Antibody variants against an Xre family transcriptional regulator

The target is a bacterial transcriptional regulator of the Xre family, possibly a single domain of it: MSNHNIAFGSFIEKRRKAKQLSMRKMAKLLGITPAYLSDIEKGRRYAPDKEKLFEISRILVLSEEERDEMFDLAGQTKGEIPPDLQEYIINKDIVKIALRIANKNNASDKDWEVFIKNLMKNQ

The starting design is an antibody Fv: VH: QVQLQESGPGLVKPSQTLSLTCSFSGFSLTTGSVAVGWIRQPSGKGLEWLAHIQGDDNKRYNPSLKSRLTISKDTSKNQVSLKITSVTAADTAVYFCARILRNYRGPASWGQGTLVTVSS VL: DIQMTQSTSSLSASVGDRVTITCRASQSIYSMLNWYQQKPGKAVKLLIYWADDLESGVPSRFSGSGSGTDYTLTISSLQQEDFATYFCQQGYRESLTFGQGTKLEIK

All structures and binding outcomes described here come from computation, and none from measurement. Residues are numbered sequentially along each chain, without an antibody numbering scheme, and those of the binder are marked VH or VL.

The starting design sits across two parts of the target. Along a helix near the C-terminus, VL W50 lies against target I116, K117 and M120. VL D52 forms a salt bridge with target K117, and VL D53 with both K117 and K121, while VL Y30 rests against target E113 and VL S31 hydrogen bonds to it. At a loop leading into another helix, VL E94 hydrogen bonds to target S63 and the backbone of E65, whose side chain pairs with VL R93. VH R102 spans the two regions, reaching target E64 and Q123. Each round changes the template, meaning the best design so far, and is judged against it.

1. VL Y30F removes the hydroxyl from the ring that rests against target E113. Computed binding stays about level, and the template is kept. Phenylalanine makes the same contact, which suggests that the hydroxyl adds little here.

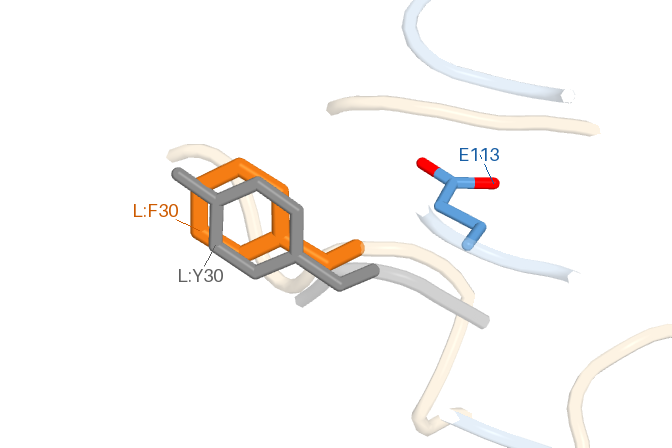
VL Y30F is shown beside target E113, with the old side chain gray, the new one orange and target residues blue, as in all the close-ups. Dashes in these pictures mark polar contacts in a single prediction; the discussion ignores those that don't recur across predictions.

2. VL S31N lengthens the side chain that hydrogen bonds to target E113, and VL D53A removes the carboxylate paired with target K117 and K121. The variant is predicted to bind far worse and is set aside. It cannot be placed reliably on the target, so its contacts are unknown. Losing an acid beside the lysines is a plausible cause, but the asparagine may also fit poorly.

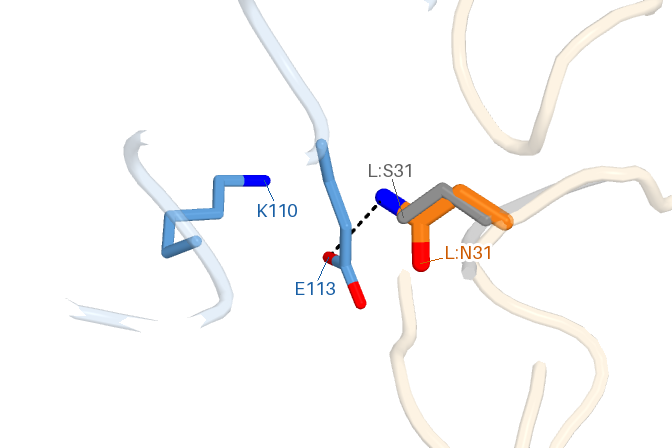
VL S31N is shown with target K110 and E113.

3. VH N58M and VH Y104L replace residues in CDR-H2 and CDR-H3 that have no consistent contact with the target. Computed binding goes up, and both changes enter the template. VH M58 grazes target L62, VH L104 makes no lasting contact, and VH R102 now lies against target M120. A flexible, nonpolar methionine may suit the neighbouring leucine, or CDR-H3 may settle differently; the two effects cannot be separated.

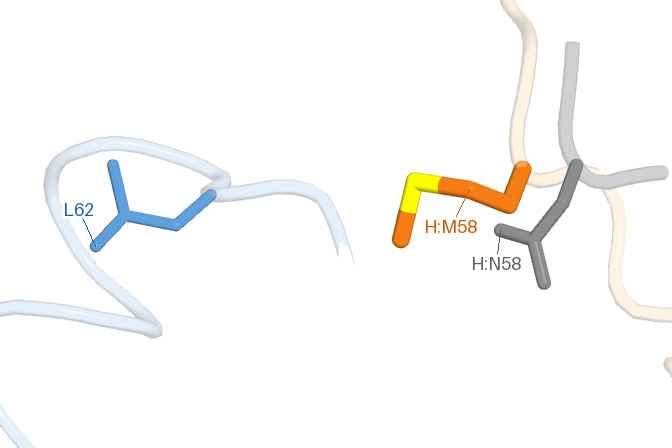
VH N58M is shown with target L62.

4. VH R60K alters a residue resting against target S63. VL E94D shortens the acid that hydrogen bonds to target S63 and the E65 backbone, close to the negative charges of E64 and E65. Computed binding goes down, so the template stands. VH K60 loses touch with the target. VL D94 keeps its main-chain hydrogen bond to target E65 but loses those made by the side chain, and the salt bridges from VH R102 to target E64 and from VL R93 to target E65 disappear. Aspartate is probably too short to reach the same donors, though the lysine may share the blame.

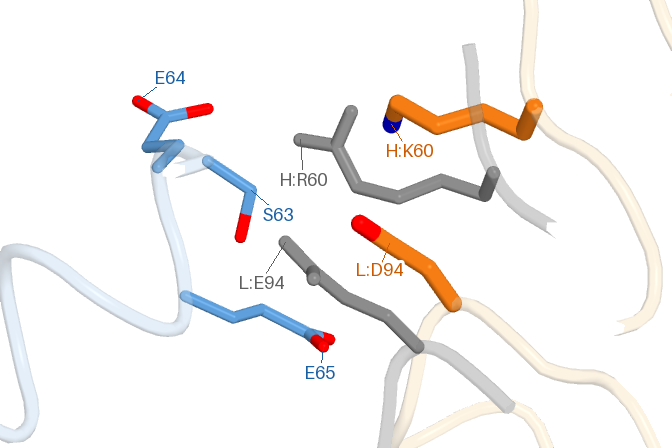
VL E94D and VH R60K are shown with target S63, E64 and E65.

5. VL W50E puts an acid in place of the ring covering target I116, K117 and M120, and VL D52E lengthens a salt-bridge partner of target K117. Predicted binding is much worse, and neither change is kept. No dependable model of the complex emerges. A carboxylate is a poor match for isoleucine and methionine, making loss of the tryptophan the likelier cause, although it is not tested alone.

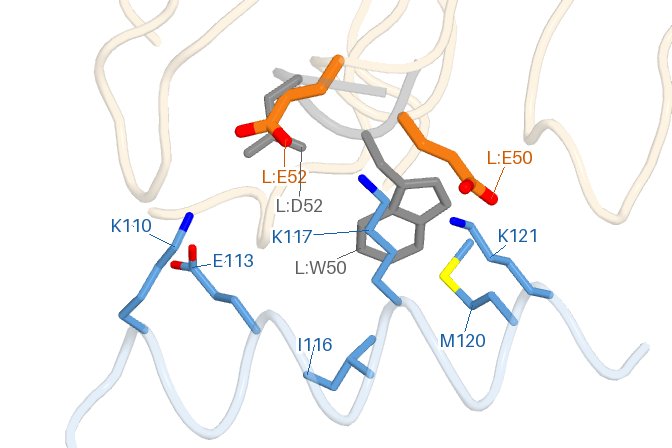
VL W50E and VL D52E are shown with target K110, E113, I116, K117, M120 and K121.

6. VH S33K and VL Y92R add positive charges at positions that make no regular contact with the target. This design is predicted to bind better and becomes the template. VH K33 just reaches target Q123, while VL R92 finds no stable partner. VH M58 settles against target L62, and VH R102 leaves target M120. The added charge may complement the target's nearby acidic groups, but the contacts offer no clear explanation.

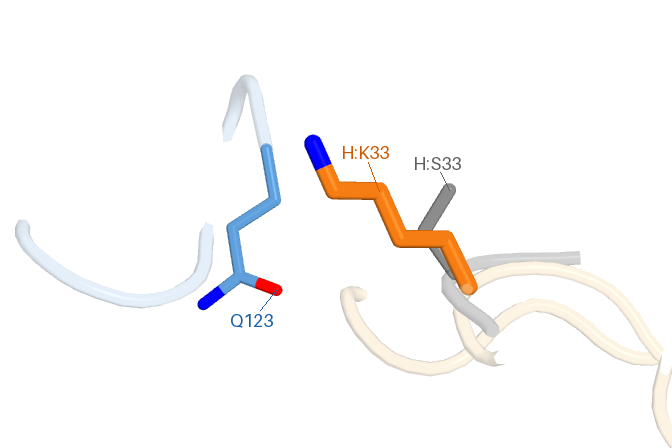
VH S33K is shown with target Q123.

7. VH N103M replaces an amide that only brushes target M120, K121 and Q123. There is little difference in computed binding, and the asparagine stays. The methionine lies against target K121, but VH M58 loses its contacts with target L62 and S63. A gain on one side of the interface may be offset on the other.

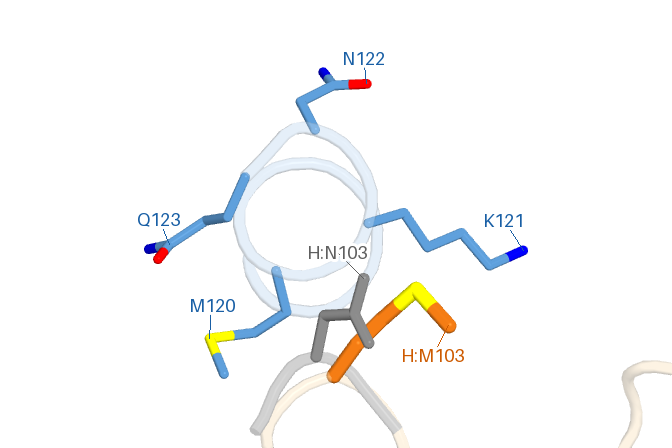
VH N103M is shown with target M120, K121, N122 and Q123.

8. VH R102S removes the arginine paired with target E64, and VL Y49N replaces a framework residue in faint contact with target K121. The variant is predicted to bind about as well as the template, which is retained. VH S102 only skims target M120, and VH M58 comes away from target V61, L62 and S63. Meanwhile, target K121 gains a hydrogen bond from VL N49 and contact with VL W50. Either the salt bridge contributes little or these gains make up for the losses.

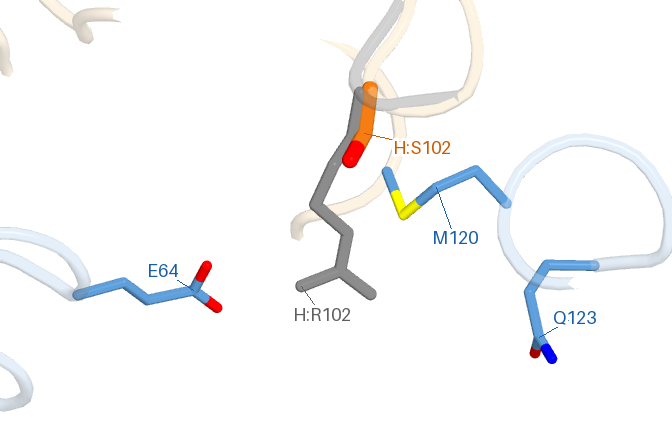
VH R102S is shown with target E64, M120 and Q123.

9. VH R60I replaces an arginine that, in the current template, rests against target S63 and forms a salt bridge with target E66. Computed binding goes up, and the change is carried forward. Isoleucine retains only a light touch on target S63, so the contacts do not account for the gain. A compact nonpolar side chain may cost less to immobilize and strip of water here than a long, charged one.

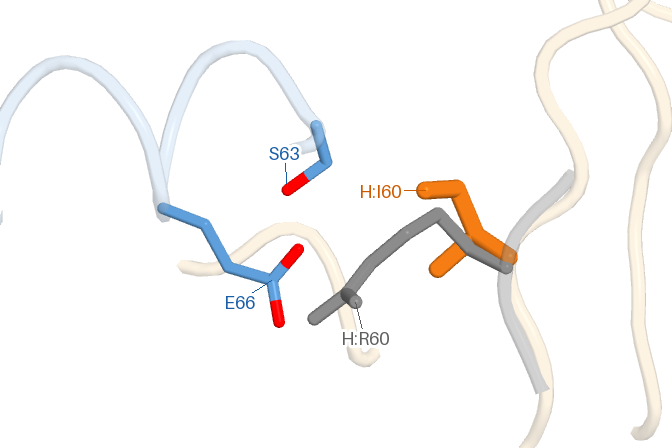
VH R60I is shown with target S63 and E66.

10. VH R105Y changes a residue at the fringe of target M120, and VL D53E lengthens the acid paired with target K117 and K121. Computed binding holds roughly steady, leaving the template as it is. VH Y105 sits more fully against target M120, while VL E53 keeps both salt bridges and lies along target K117. Charge appears to matter more than length at VL position 53.

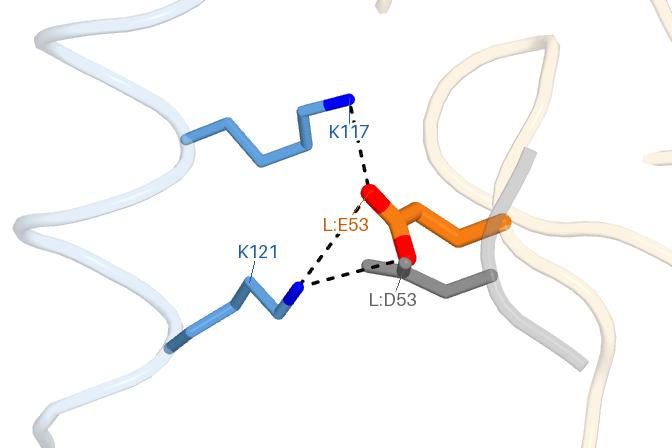
VL D53E is shown with target K117 and K121.

11. VH V34T and VL E55Q alter residues with no sustained target contact. The pair makes no appreciable difference to predicted binding and is not adopted. Neither new residue engages the target, and each is close in shape to the one it replaces, which probably explains the tolerance.

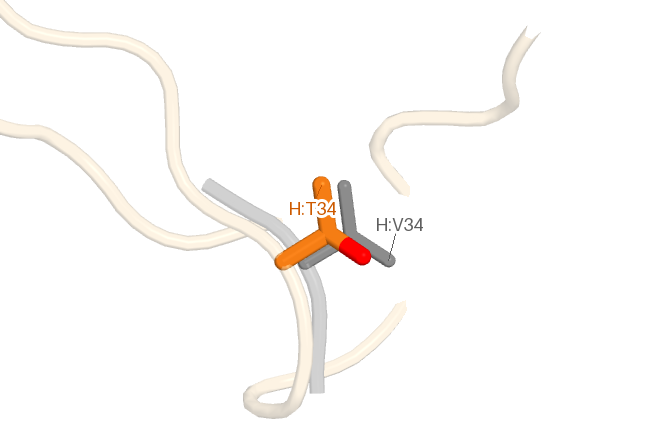
VH V34T is shown with no target residue near enough to draw.

12. VH I60T and VL R93T place threonines at positions that lightly touch target S63 and E65, respectively. Computed binding goes down sharply, and both are discarded. VL T93 lies against target E65, but VH T60 makes no lasting contact, and VH M58 loses its hold on target V61, L62 and S63. The cost may come from a less hydrophobic CDR-H2 surface, from removing a positive charge near the target's glutamates, or from both.

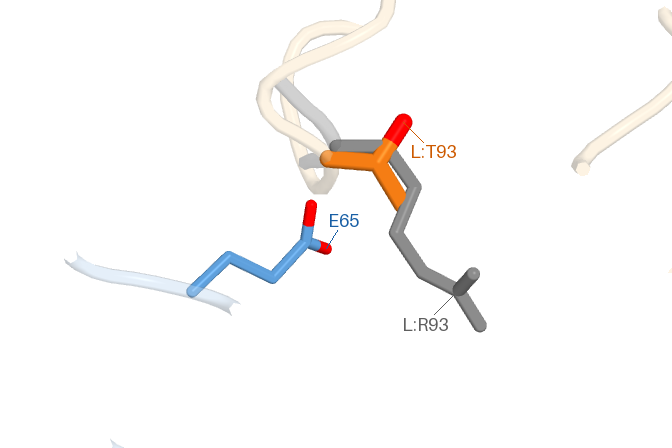
VL R93T is shown with target E65.

13. VH V36L enlarges a residue that does not engage the target, and VH M58V shortens the side chain lying across target V61, L62 and S63. Predicted binding is much the same, so the template remains. VH L36 still makes no regular contact. VH V58 reaches only target S63, against which VH I60 now also rests. The full reach of methionine seems dispensable in this setting.

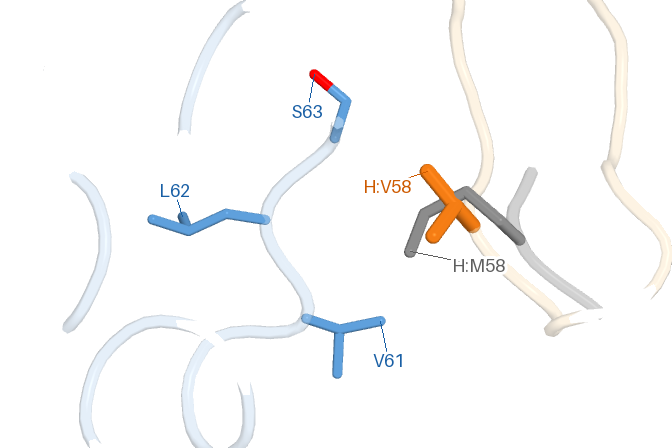
VH M58V is shown with target V61, L62 and S63.

14. VH M58F puts a ring at the position contacting target V61, L62 and S63. VL E94H replaces the glutamate that hydrogen bonds to target S63 and the backbone of E64 and E65. The design is predicted to bind far worse and is dropped. VH F58 still meets target L62 and S63. VL H94 stays against target E65 and keeps its main-chain hydrogen bond, but the side-chain bonds are gone. As in round 4, their loss is a likely cause, here despite the removal of a like charge, though the rigid phenylalanine may contribute.

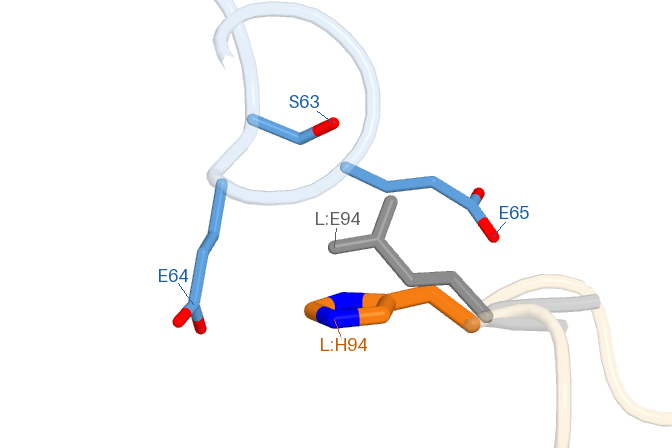
VL E94H is shown with target S63, E64 and E65.

15. VL D52W replaces an acid paired with target K117, and VL R93N replaces the arginine in slight contact with target E65. Computed binding goes down steeply, and the template is unchanged. VL W52 lies against target K117 without a salt bridge, and VL N93 only brushes target E65. Each change removes a charge opposite to that of its target neighbour, so either could explain the fall.

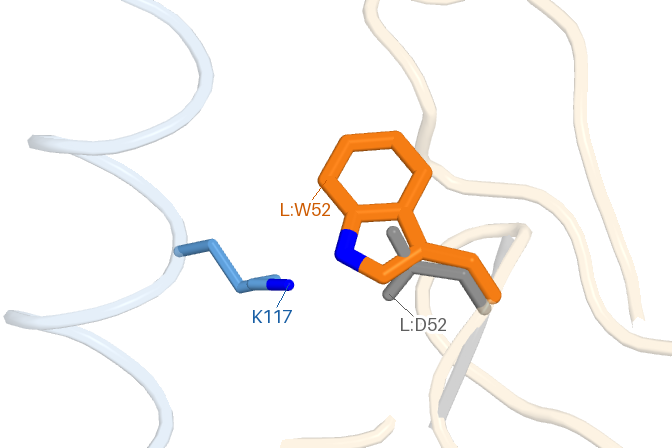
VL D52W is shown with target K117.

The best design is the template from round 9, carrying VH S33K, N58M, R60I and Y104L together with VL Y92R: VH: QVQLQESGPGLVKPSQTLSLTCSFSGFSLTTGKVAVGWIRQPSGKGLEWLAHIQGDDMKIYNPSLKSRLTISKDTSKNQVSLKITSVTAADTAVYFCARILRNLRGPASWGQGTLVTVSS VL: DIQMTQSTSSLSASVGDRVTITCRASQSIYSMLNWYQQKPGKAVKLLIYWADDLESGVPSRFSGSGSGTDYTLTISSLQQEDFATYFCQQGRRESLTFGQGTKLEIK

It is predicted to bind far better than the starting design, with moderate confidence in the modelled interface.

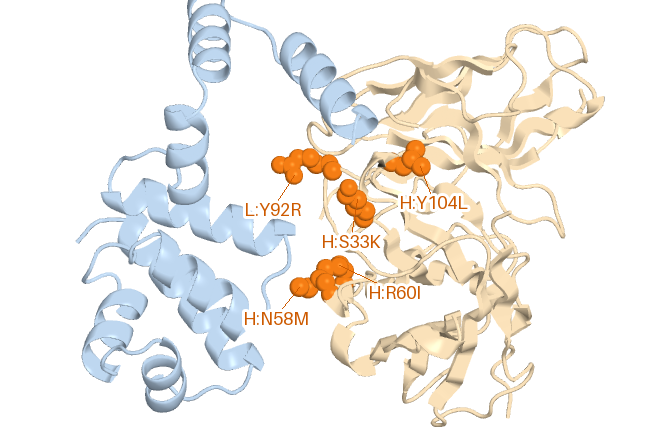
The whole final complex is shown with the target pale blue, the binder pale orange and the side chains that differ from the start as orange spheres.

Along the target's C-terminal helix, the predictions favor a large aromatic residue at VL 50 over target I116, K117 and M120, flanked by acids at VL 52 and 53 for the lysines. Either aspartate or glutamate serves at VL 53. Target E113 is met by serine at VL 31 and a ring at VL 30, with or without its hydroxyl.

At the stretch from target V61 to E65, they favor glutamate at VL 94, long enough to hydrogen bond to the serine and backbone, with arginine beside it at VL 93. Aliphatic residues suit the VH side: methionine or valine at VH 58, and isoleucine at VH 60, the only gain traced to a single change. Basic residues at VH 33 and VL 92 are favored as a pair.

The changes to avoid, all inferred from paired substitutions, are replacing VL W50 with an acid, removing the charge at VL 52, 53 or 93, and shortening or neutralizing VL E94. Closer contact from VH 103 or 105 brings no evident predicted benefit.